# Shaping a nanobody against elongation factor 1-beta

The target is elongation factor 1-beta from an archaeon of the TACK group: MSKVLIRIRILPTETSVDLKELASRISTALKGIADVIRTVEEPIAFGLSALIVDLVMDEREGGTYDIEQTLSSVDGIGELDIVRVSLLSGA

The starting binder is a 124-residue nanobody: QVQLQESGGGLVQTGGSLRLSCKASGRTSSIFAMAWSRQAPGKQREFVASIILKYSVTYYSGSVKGRFTVSRDNAKETVYLQMNDLKPEDSAVYYCAASTTGIETYSPSNYDYWGRGTQVTVSS

Predicted starting complex, target first:
Amino acid sequence: MSKVLIRIRILPTETSVDLKELASRISTALKGIADVIRTVEEPIAFGLSALIVDLVMDEREGGTYDIEQTLSSVDGIGELDIVRVSLLSGA
Amino acid sequence: QVQLQESGGGLVQTGGSLRLSCKASGRTSSIFAMAWSRQAPGKQREFVASIILKYSVTYYSGSVKGRFTVSRDNAKETVYLQMNDLKPEDSAVYYCAASTTGIETYSPSNYDYWGRGTQVTVSS
């Protein structure tokens, strides 16, 4: 079964959202679906950062949609964009 | 505990190449990621490259992307940094680091174990 690396970009609902806690909630929500391997806070403006999340999951139809649906219930996510999907060659 | 030992540093001319090695020993099964950082005199330590061992996913700083390649030898618990097209700005002590936290970040504080470093000097 091939694996894919998916990069998502998350804007929090407001500047007061603790991005370390948000990353933890995202990792917990995706347990069993995808393995979160990298989280990075990227400054956008005064007091506001995006959260960049890289995750790995099995390649399957509807995979990115499942990610979006699962994360739709996570408090603190204002916007979510799938930035990149790449096929991993090994494993 | 994990111990890390770098090797392969030295003096090279601009445009040249070097290959650094980092051998891990001890409780290596707990290692999630290995990374290279560097520090020039009077400068802050900066991230160079990393590899997530489980998936062989690699990350690079913008200053080295396209010139440096990180790779691993699964059989020997060794990670390499192939450095091509070297520039004087690449001169630094290069450190190997390892993380057991399960998630890669940009921060050196995410790395639990550090090697002693190996000097790379790129002459004009």

The site centres on the target strand running from Asp35 to Val40, which offers hydrophobic Ile37, positively charged Arg38 and the backbone of Thr39. Around it lie target residues Asp54, Val56 and Leu88, and a helix bearing Lys20, Ala23 and Ser24.

Every structure and binding effect described here is computed, not measured. Each round mutates the reference, meaning the best design so far. Numbering is sequential along each chain, including the nanobody's binding loops, CDR1 to CDR3.

## Round 1: Tyr55Ala

Tyr55Ala sharply reduces predicted target engagement, so the starting design remains the reference. In CDR2, Tyr55 hydrogen-bonds to target Asp35 and rests against Asp35, Ile37 and Val56. Alanine has neither the ring nor the hydroxyl, which probably explains why no reliable binding pose emerges.

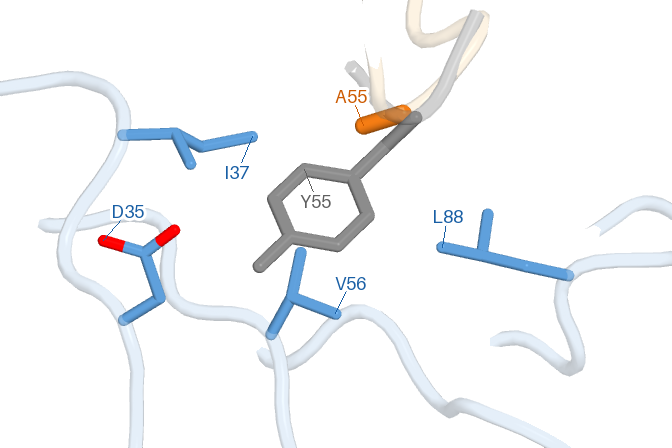
Tyr55Ala overlaid on the reference pose, with the old side chain gray, the new one orange, and target Asp35, Ile37, Val56 and Leu88 blue. Dashes in these pictures mark polar contacts in a single prediction; the text goes by what most predictions agree on, which may be fewer bonds.

## Round 2: Ile52Val + Tyr55Val + Tyr59Phe + Tyr106Phe

Ile52Val + Tyr55Val + Tyr59Phe + Tyr106Phe leaves a much weaker predicted binder and is dropped. The valines shrink CDR2 side chains that cover target Ile37. The phenylalanines remove the hydroxyls linking Tyr59 to target Asp54 and CDR3's Tyr106 to target Arg38. The variant has no convincing placement, and these losses cannot be weighed separately.

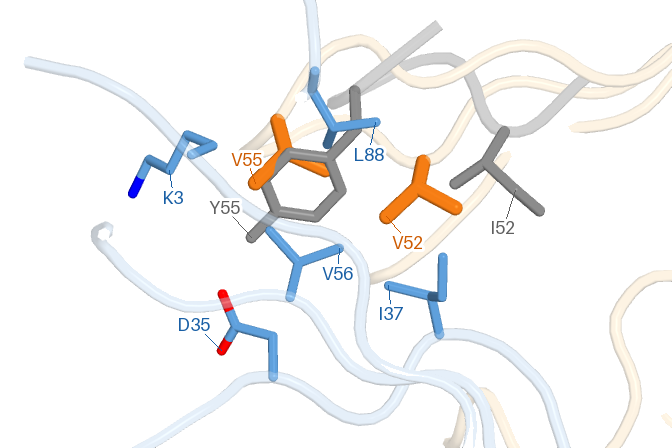
Tyr55Val and Ile52Val near target Asp35, Ile37, Val56 and Leu88.

## Round 3: Phe32Tyr + Tyr59Ile + Glu104Trp + Tyr106Trp

The Phe32Tyr + Tyr59Ile + Glu104Trp + Tyr106Trp variant is predicted to associate far less readily than the reference, which stays. Originally, CDR1's Phe32 leans on target Ile37, and CDR3's Glu104 pairs its backbone with target Ile37 and Thr39.

The variant docks differently: Tyr32 hydrogen-bonds to target Thr64 and Glu68, Ile59 meets target Val85 and Leu87, Trp104 lies against target Val4, Gly63 and Thr64, and Trp106 grazes target Glu59. These new contacts appear to be a poor exchange for the strand.

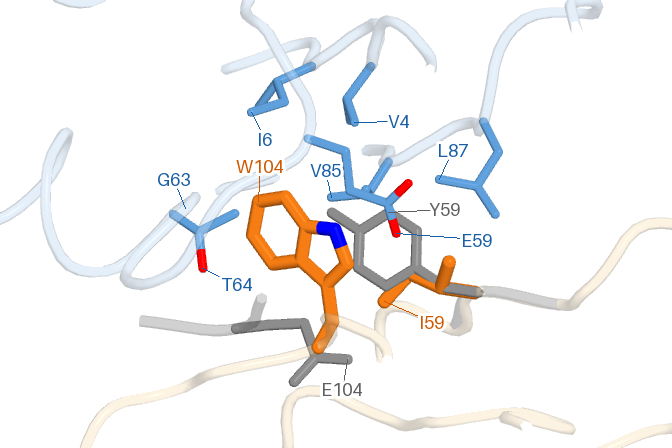
Glu104Trp and Tyr59Ile near target Val4, Thr64, Val85 and Leu87, with the old binder overlaid on the new pose.

## Round 4: Met34Val + Ile103Leu + Tyr106Asp + Asn110Asp

With Met34Val + Ile103Leu + Tyr106Asp + Asn110Asp, predicted engagement is comparable to the reference, and the set is not adopted. In CDR3, Leu103 extends that position's packing from target Arg38 and Thr39 to Val36 and Ile37 too. Salt bridges form from Asp110 to target Lys20 and from Glu104 to target Arg38. However, Asp106 loses target Arg38 and keeps only Val40, so gains and losses may cancel. Binder position 34 makes no lasting contact either way.

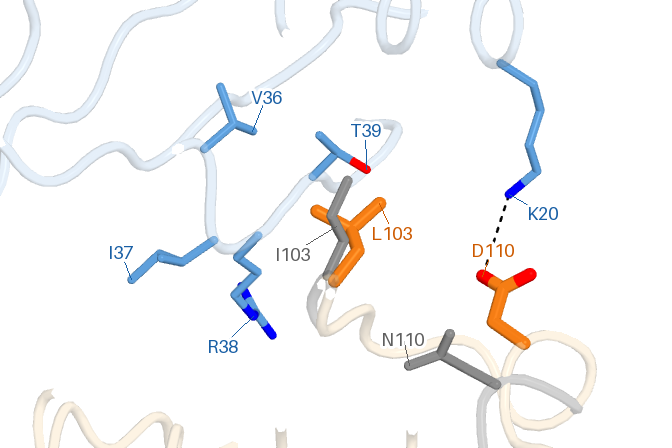
Ile103Leu and Asn110Asp with target Lys20 and Val36 through Thr39.

## Round 5: Tyr55Phe + Thr105Lys

Tyr55Phe + Thr105Lys makes the nanobody a far weaker binder in prediction, without a dependable pose, and is discarded. Phe55 keeps the ring but cannot hydrogen-bond to target Asp35. Lys105 replaces a CDR3 threonine that only brushes target Thr39, and its charge might be unwelcome near target Arg38. Either or both could be responsible.

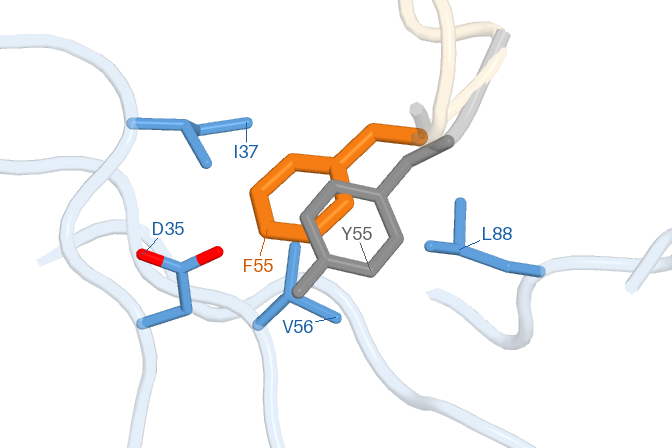
Tyr55Phe overlaid on the reference pose beside target Asp35, Ile37, Val56 and Leu88.

## Round 6: Phe32Ala + Tyr55Leu

The Phe32Ala + Tyr55Leu variant is expected to bind far less readily, so the reference holds. Both original rings touch target Ile37, and Tyr55 also bonds to target Asp35. No clear pose is found, plausibly because the pair thins the cover over Ile37 while removing a polar anchor.

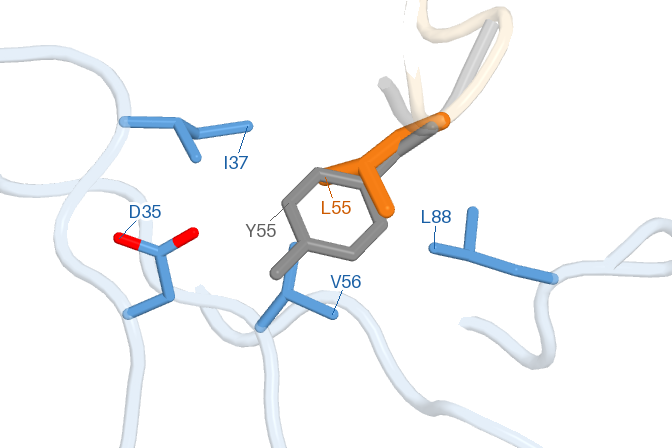
Tyr55Leu placed on the reference pose with target Asp35, Ile37, Val56 and Leu88.

## Round 7: Tyr59Asp + Ile103Val + Glu104Tyr + Tyr106Glu

Tyr59Asp + Ile103Val + Glu104Tyr + Tyr106Glu greatly lowers computed engagement and is rejected. Each replaced residue touches target Arg38 in the reference, while the variant cannot be placed reliably. Asp59 may be repelled by target Asp54, the tyrosine's former hydrogen-bond partner, though this round cannot single out a cause.

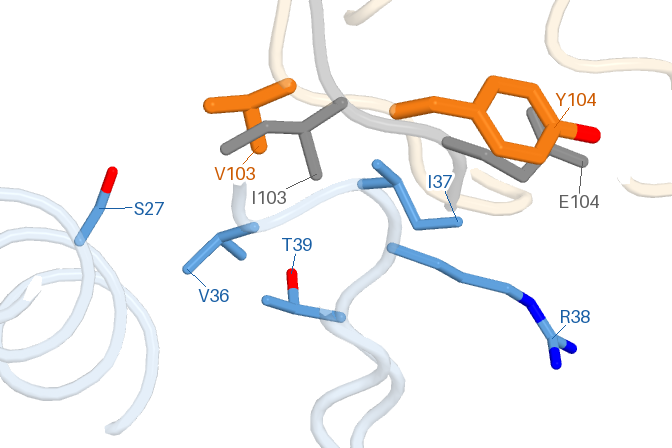
Ile103Val and Glu104Tyr with target Ser27 and Val36 through Thr39.

## Round 8: Tyr106Glu

Tyr106Glu alone gives a stronger predicted binder and becomes the reference. This CDR3 position still sits against target Arg38 and Val40, but its hydrogen bond to Arg38 becomes a salt bridge. The binder's Glu104 also gains a salt bridge to that arginine. Matching the charge while preserving the packing is the likely benefit.

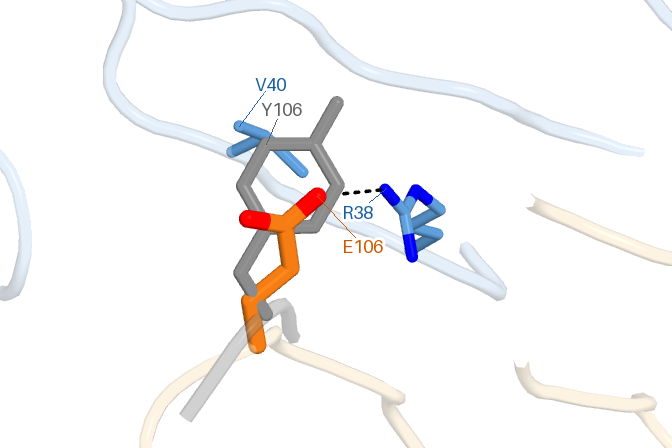
Tyr106Glu beside target Arg38 and Val40.

## Round 9: Tyr59Val

The Tyr59Val variant is modelled to associate far less readily than the reference and is set aside. Tyr59 reaches from CDR2 to lie against target Arg38 and Asp54, hydrogen-bonding to the latter. Valine is short and nonpolar, so it probably manages neither job, and no trustworthy pose results.

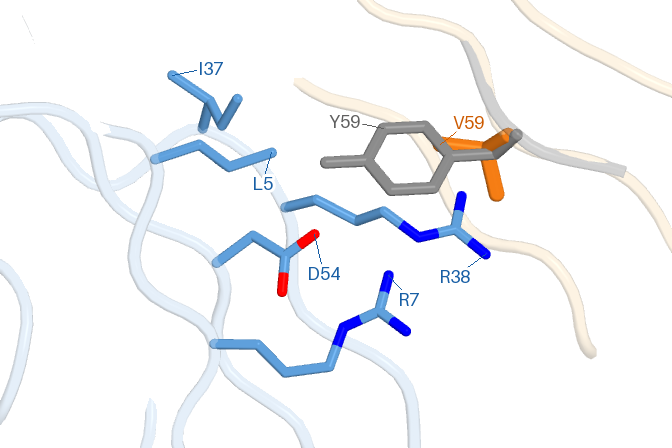
Tyr59Val overlaid on the reference pose near target Arg7, Ile37, Arg38 and Asp54.

## Round 10: Ile103Ser + Glu104Tyr + Thr105Ser + Ser109Trp

Ile103Ser + Glu104Tyr + Thr105Ser + Ser109Trp reduces predicted engagement and is not kept. Where Ile103 presses on target Val36 and Arg38, serine only skims Val36. Tyr104 touches target Arg38 and retains backbone pairing with Thr39, but loses the salt bridge and the backbone bond to target Ile37. These losses seem the likeliest cause, since Ser105 remains marginal and Trp109 finds no steady partner.

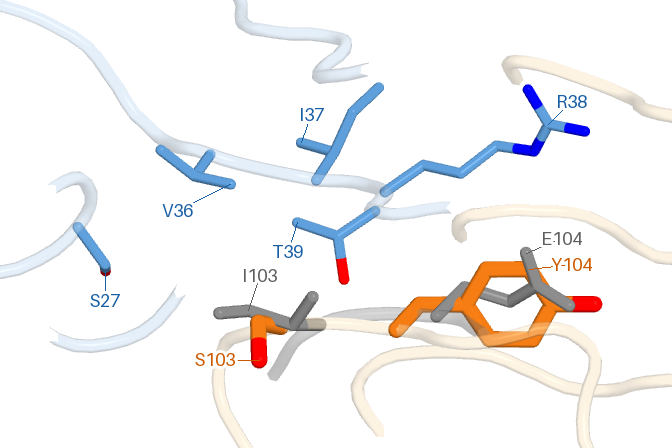
Glu104Tyr and Ile103Ser with target Ser27 and Val36 through Thr39.

## Round 11: Glu104Gly + Thr105Ile

Glu104Gly + Thr105Ile leaves the nanobody a stronger predicted binder, and both mutations join the reference. Position 104 gives up its salt bridge to target Arg38 and its backbone bond to Ile37. In return, Gly102 and Ile105 join Gly104 in backbone pairing with target Thr39.

Ile105 also settles against target Arg38, and Ile103 moves from the strand to Ala23 and Ser24 on the target helix. Glycine's flexibility may permit this rearrangement while isoleucine supports it, but neither is tested alone.

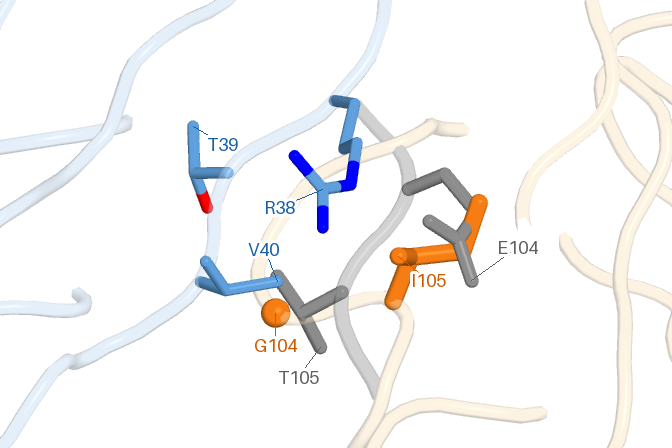
Glu104Gly and Thr105Ile by target Arg38, Thr39 and Val40, with the old binder overlaid on the new pose.

## Round 12: Tyr59Trp

The Tyr59Trp variant is predicted to bind less readily, so tyrosine stays. Tryptophan lies against target Ile37 and Arg38 but loses the packing and hydrogen bond with Asp54. A large ring seems to preserve part of tyrosine's role, which would fit a milder setback than valine's.

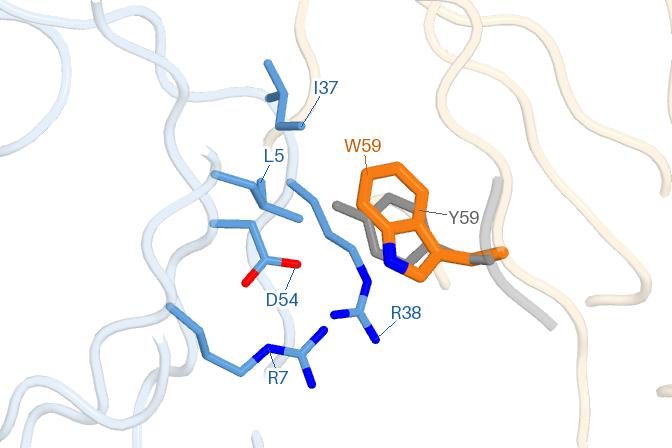
Tyr59Trp near target Arg7, Ile37, Arg38 and Asp54.

## Round 13: Tyr55Leu + Val57Ile + Gly102Glu + Glu106Trp

Under Tyr55Leu + Val57Ile + Gly102Glu + Glu106Trp, computed engagement falls far below the reference, which is retained. The set removes Tyr55's hydrogen bond to target Asp35 and Glu106's salt bridge to target Arg38. It also adds bulk at Val57, against target Ile37 and Leu88, and at Gly102, beside target Thr39. With no settled pose, the blame cannot be divided.

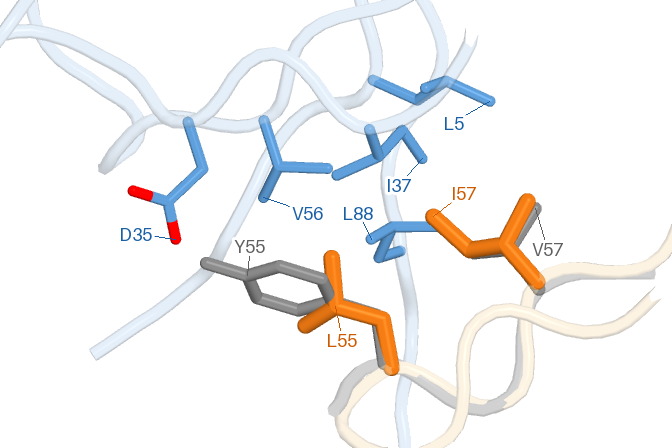
Tyr55Leu and Val57Ile overlaid on the reference pose with target Asp35, Ile37, Val56 and Leu88.

## Round 14: Ser99Met

Ser99Met yields an about equally good predicted binder, and the reference is unchanged. Neither serine nor methionine at this early CDR3 position holds a contact with the target, consistent with the neutral result.

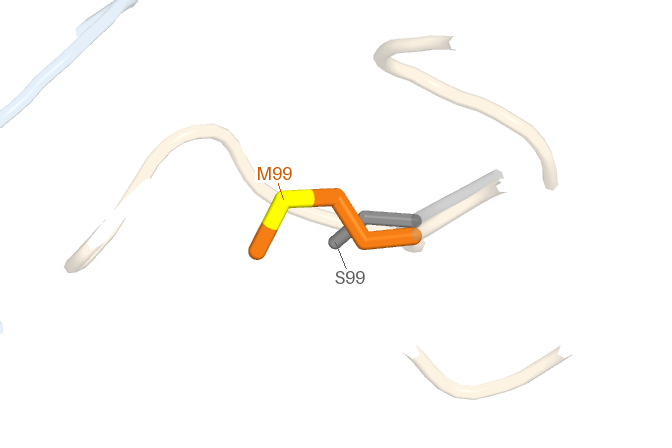
Ser99Met, with no target residue close enough to draw.

## Round 15: Gly102Asn

The Gly102Asn variant is expected to associate about as readily as the reference and is not carried forward. Asn102 hydrogen-bonds to the backbone of target Val36. Backbone pairing with target Thr39 disappears at binder positions 102 and 104 but appears at Glu106. Ile103 leaves target Ala23 and Ser24, while Ile105 picks up target Leu19 and Leu51. The loop seems to trade one workable arrangement for another.

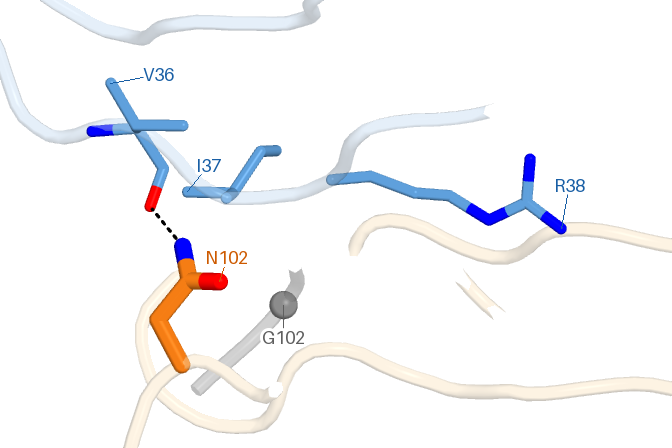
Gly102Asn beside target Val36, Ile37 and Arg38.

## Round 16: Ile103Ser

Ile103Ser cuts predicted engagement steeply and is dropped. Isoleucine's packing against target Ala23 and Ser24 gives way to a faint touch on Thr39. Ile105 also loses its backbone bond to target Thr39, and Glu106 its contact with target Val40. The hydrophobic side chain may therefore help seat the rest of the loop.

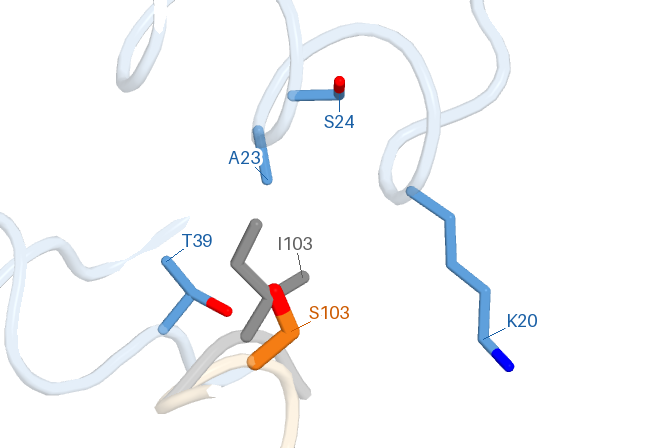
Ile103Ser with target Lys20, Ala23, Ser24 and Thr39.

## Round 17: Ile105Phe

Ile105Phe produces a much weaker modelled binder, so isoleucine remains. Phenylalanine loses the packing against target Arg38 and the backbone bond to Thr39, which it hardly reaches. Gly102 and Gly104 also lose hydrogen bonding to target Thr39, though Gly104 keeps its backbone pairing, and Ile103 slips off target Ala23. The ring is probably too bulky for this close fit.

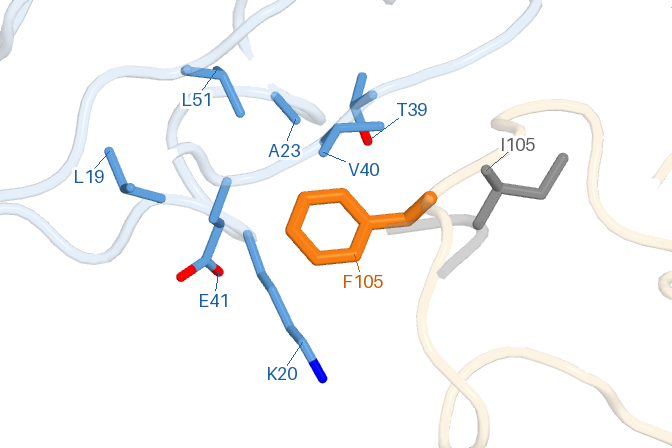
Ile105Phe among target Leu19, Ala23, Thr39, Val40 and Leu51.

## Round 18: Phe32Tyr + Tyr55Arg

The Phe32Tyr + Tyr55Arg variant is predicted to associate far less readily and is discarded. Arginine could in principle pair with target Asp35, yet no credible pose appears. It may be a poor substitute for a ring lying against target Ile37, Val56 and Leu88, although Tyr32's added hydroxyl near target Ile37 could also contribute.

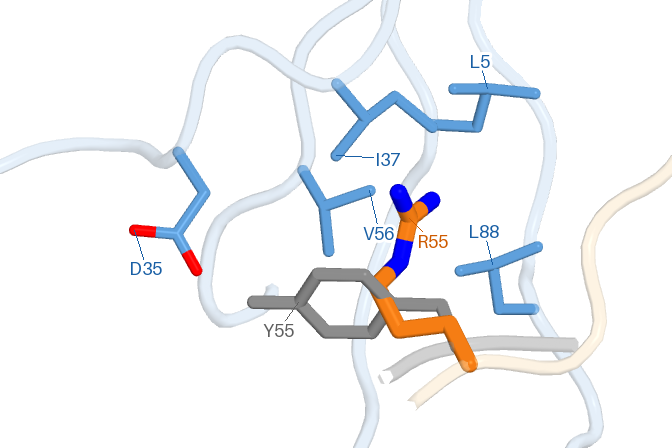
Tyr55Arg overlaid on the reference pose near target Asp35, Ile37, Val56 and Leu88.

## Round 19: Ala33Val + Ser99Met + Ser107Asp + Pro108Val

Ala33Val + Ser99Met + Ser107Asp + Pro108Val improves predicted engagement and becomes the reference. Position 33 is in CDR1 and the others in CDR3. None touches the target consistently before or after, so the contacts do not explain the gain. An effect on loop shape is possible, and Ser99Met alone makes little difference in round 14.

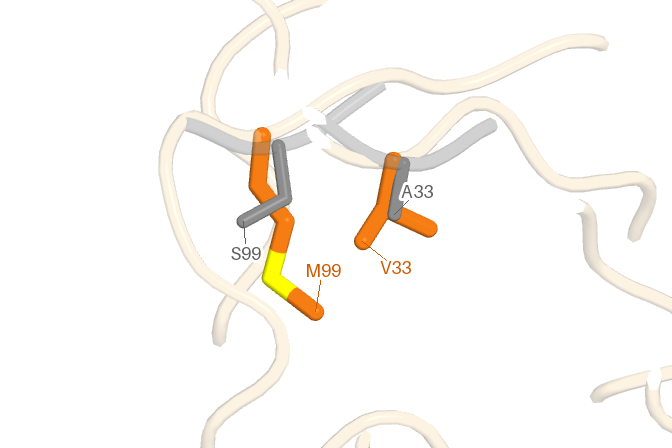
Ala33Val and Ser99Met, with no target residue near enough to show.

## The resulting design

The best design overall comes from round 19: QVQLQESGGGLVQTGGSLRLSCKASGRTSSIFVMAWSRQAPGKQREFVASIILKYSVTYYSGSVKGRFTVSRDNAKETVYLQMNDLKPEDSAVYYCAAMTTGIGIEDVSNYDYWGRGTQVTVSS

It carries Ala33Val + Ser99Met + Glu104Gly + Thr105Ile + Tyr106Glu + Ser107Asp + Pro108Val and is predicted to bind far better than the start. Its interface is modelled with confidence and includes a hydrogen bond from Asn110 to target Lys20.

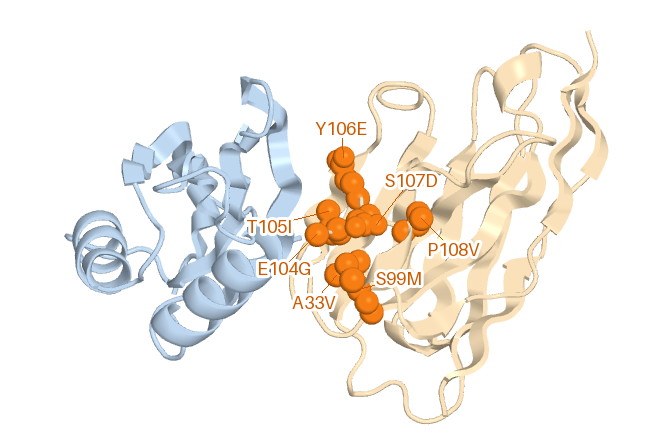
The whole final complex, with the target pale blue, the binder pale orange, and side chains that differ from the start as orange spheres.

## What this target wants from a binder

The predictions favor hydrophobic cover over target Ile37, supplied by the binder's Phe32, Ile52, Tyr55 and Val57, with polar anchors alongside. Tyr55 and Lys54 engage target Asp35, while Tyr59 engages target Asp54. Single mutations support both tyrosines, whereas the other residues in this group are never changed alone.

In CDR3, they favor a backbone that pairs closely with target Thr39, achieved here with glycine at 104 and isoleucine at 105. Position 103 suits a sizeable aliphatic side chain that reaches the target helix, and position 106 suits a glutamate that bridges to target Arg38. Position 102 accepts glycine or asparagine, and loop residues away from the interface are worth varying too.

The predictions argue against replacing Tyr55 or Tyr59, shrinking Ile103 to a small polar residue, or putting a bulky ring like phenylalanine at binder position 105.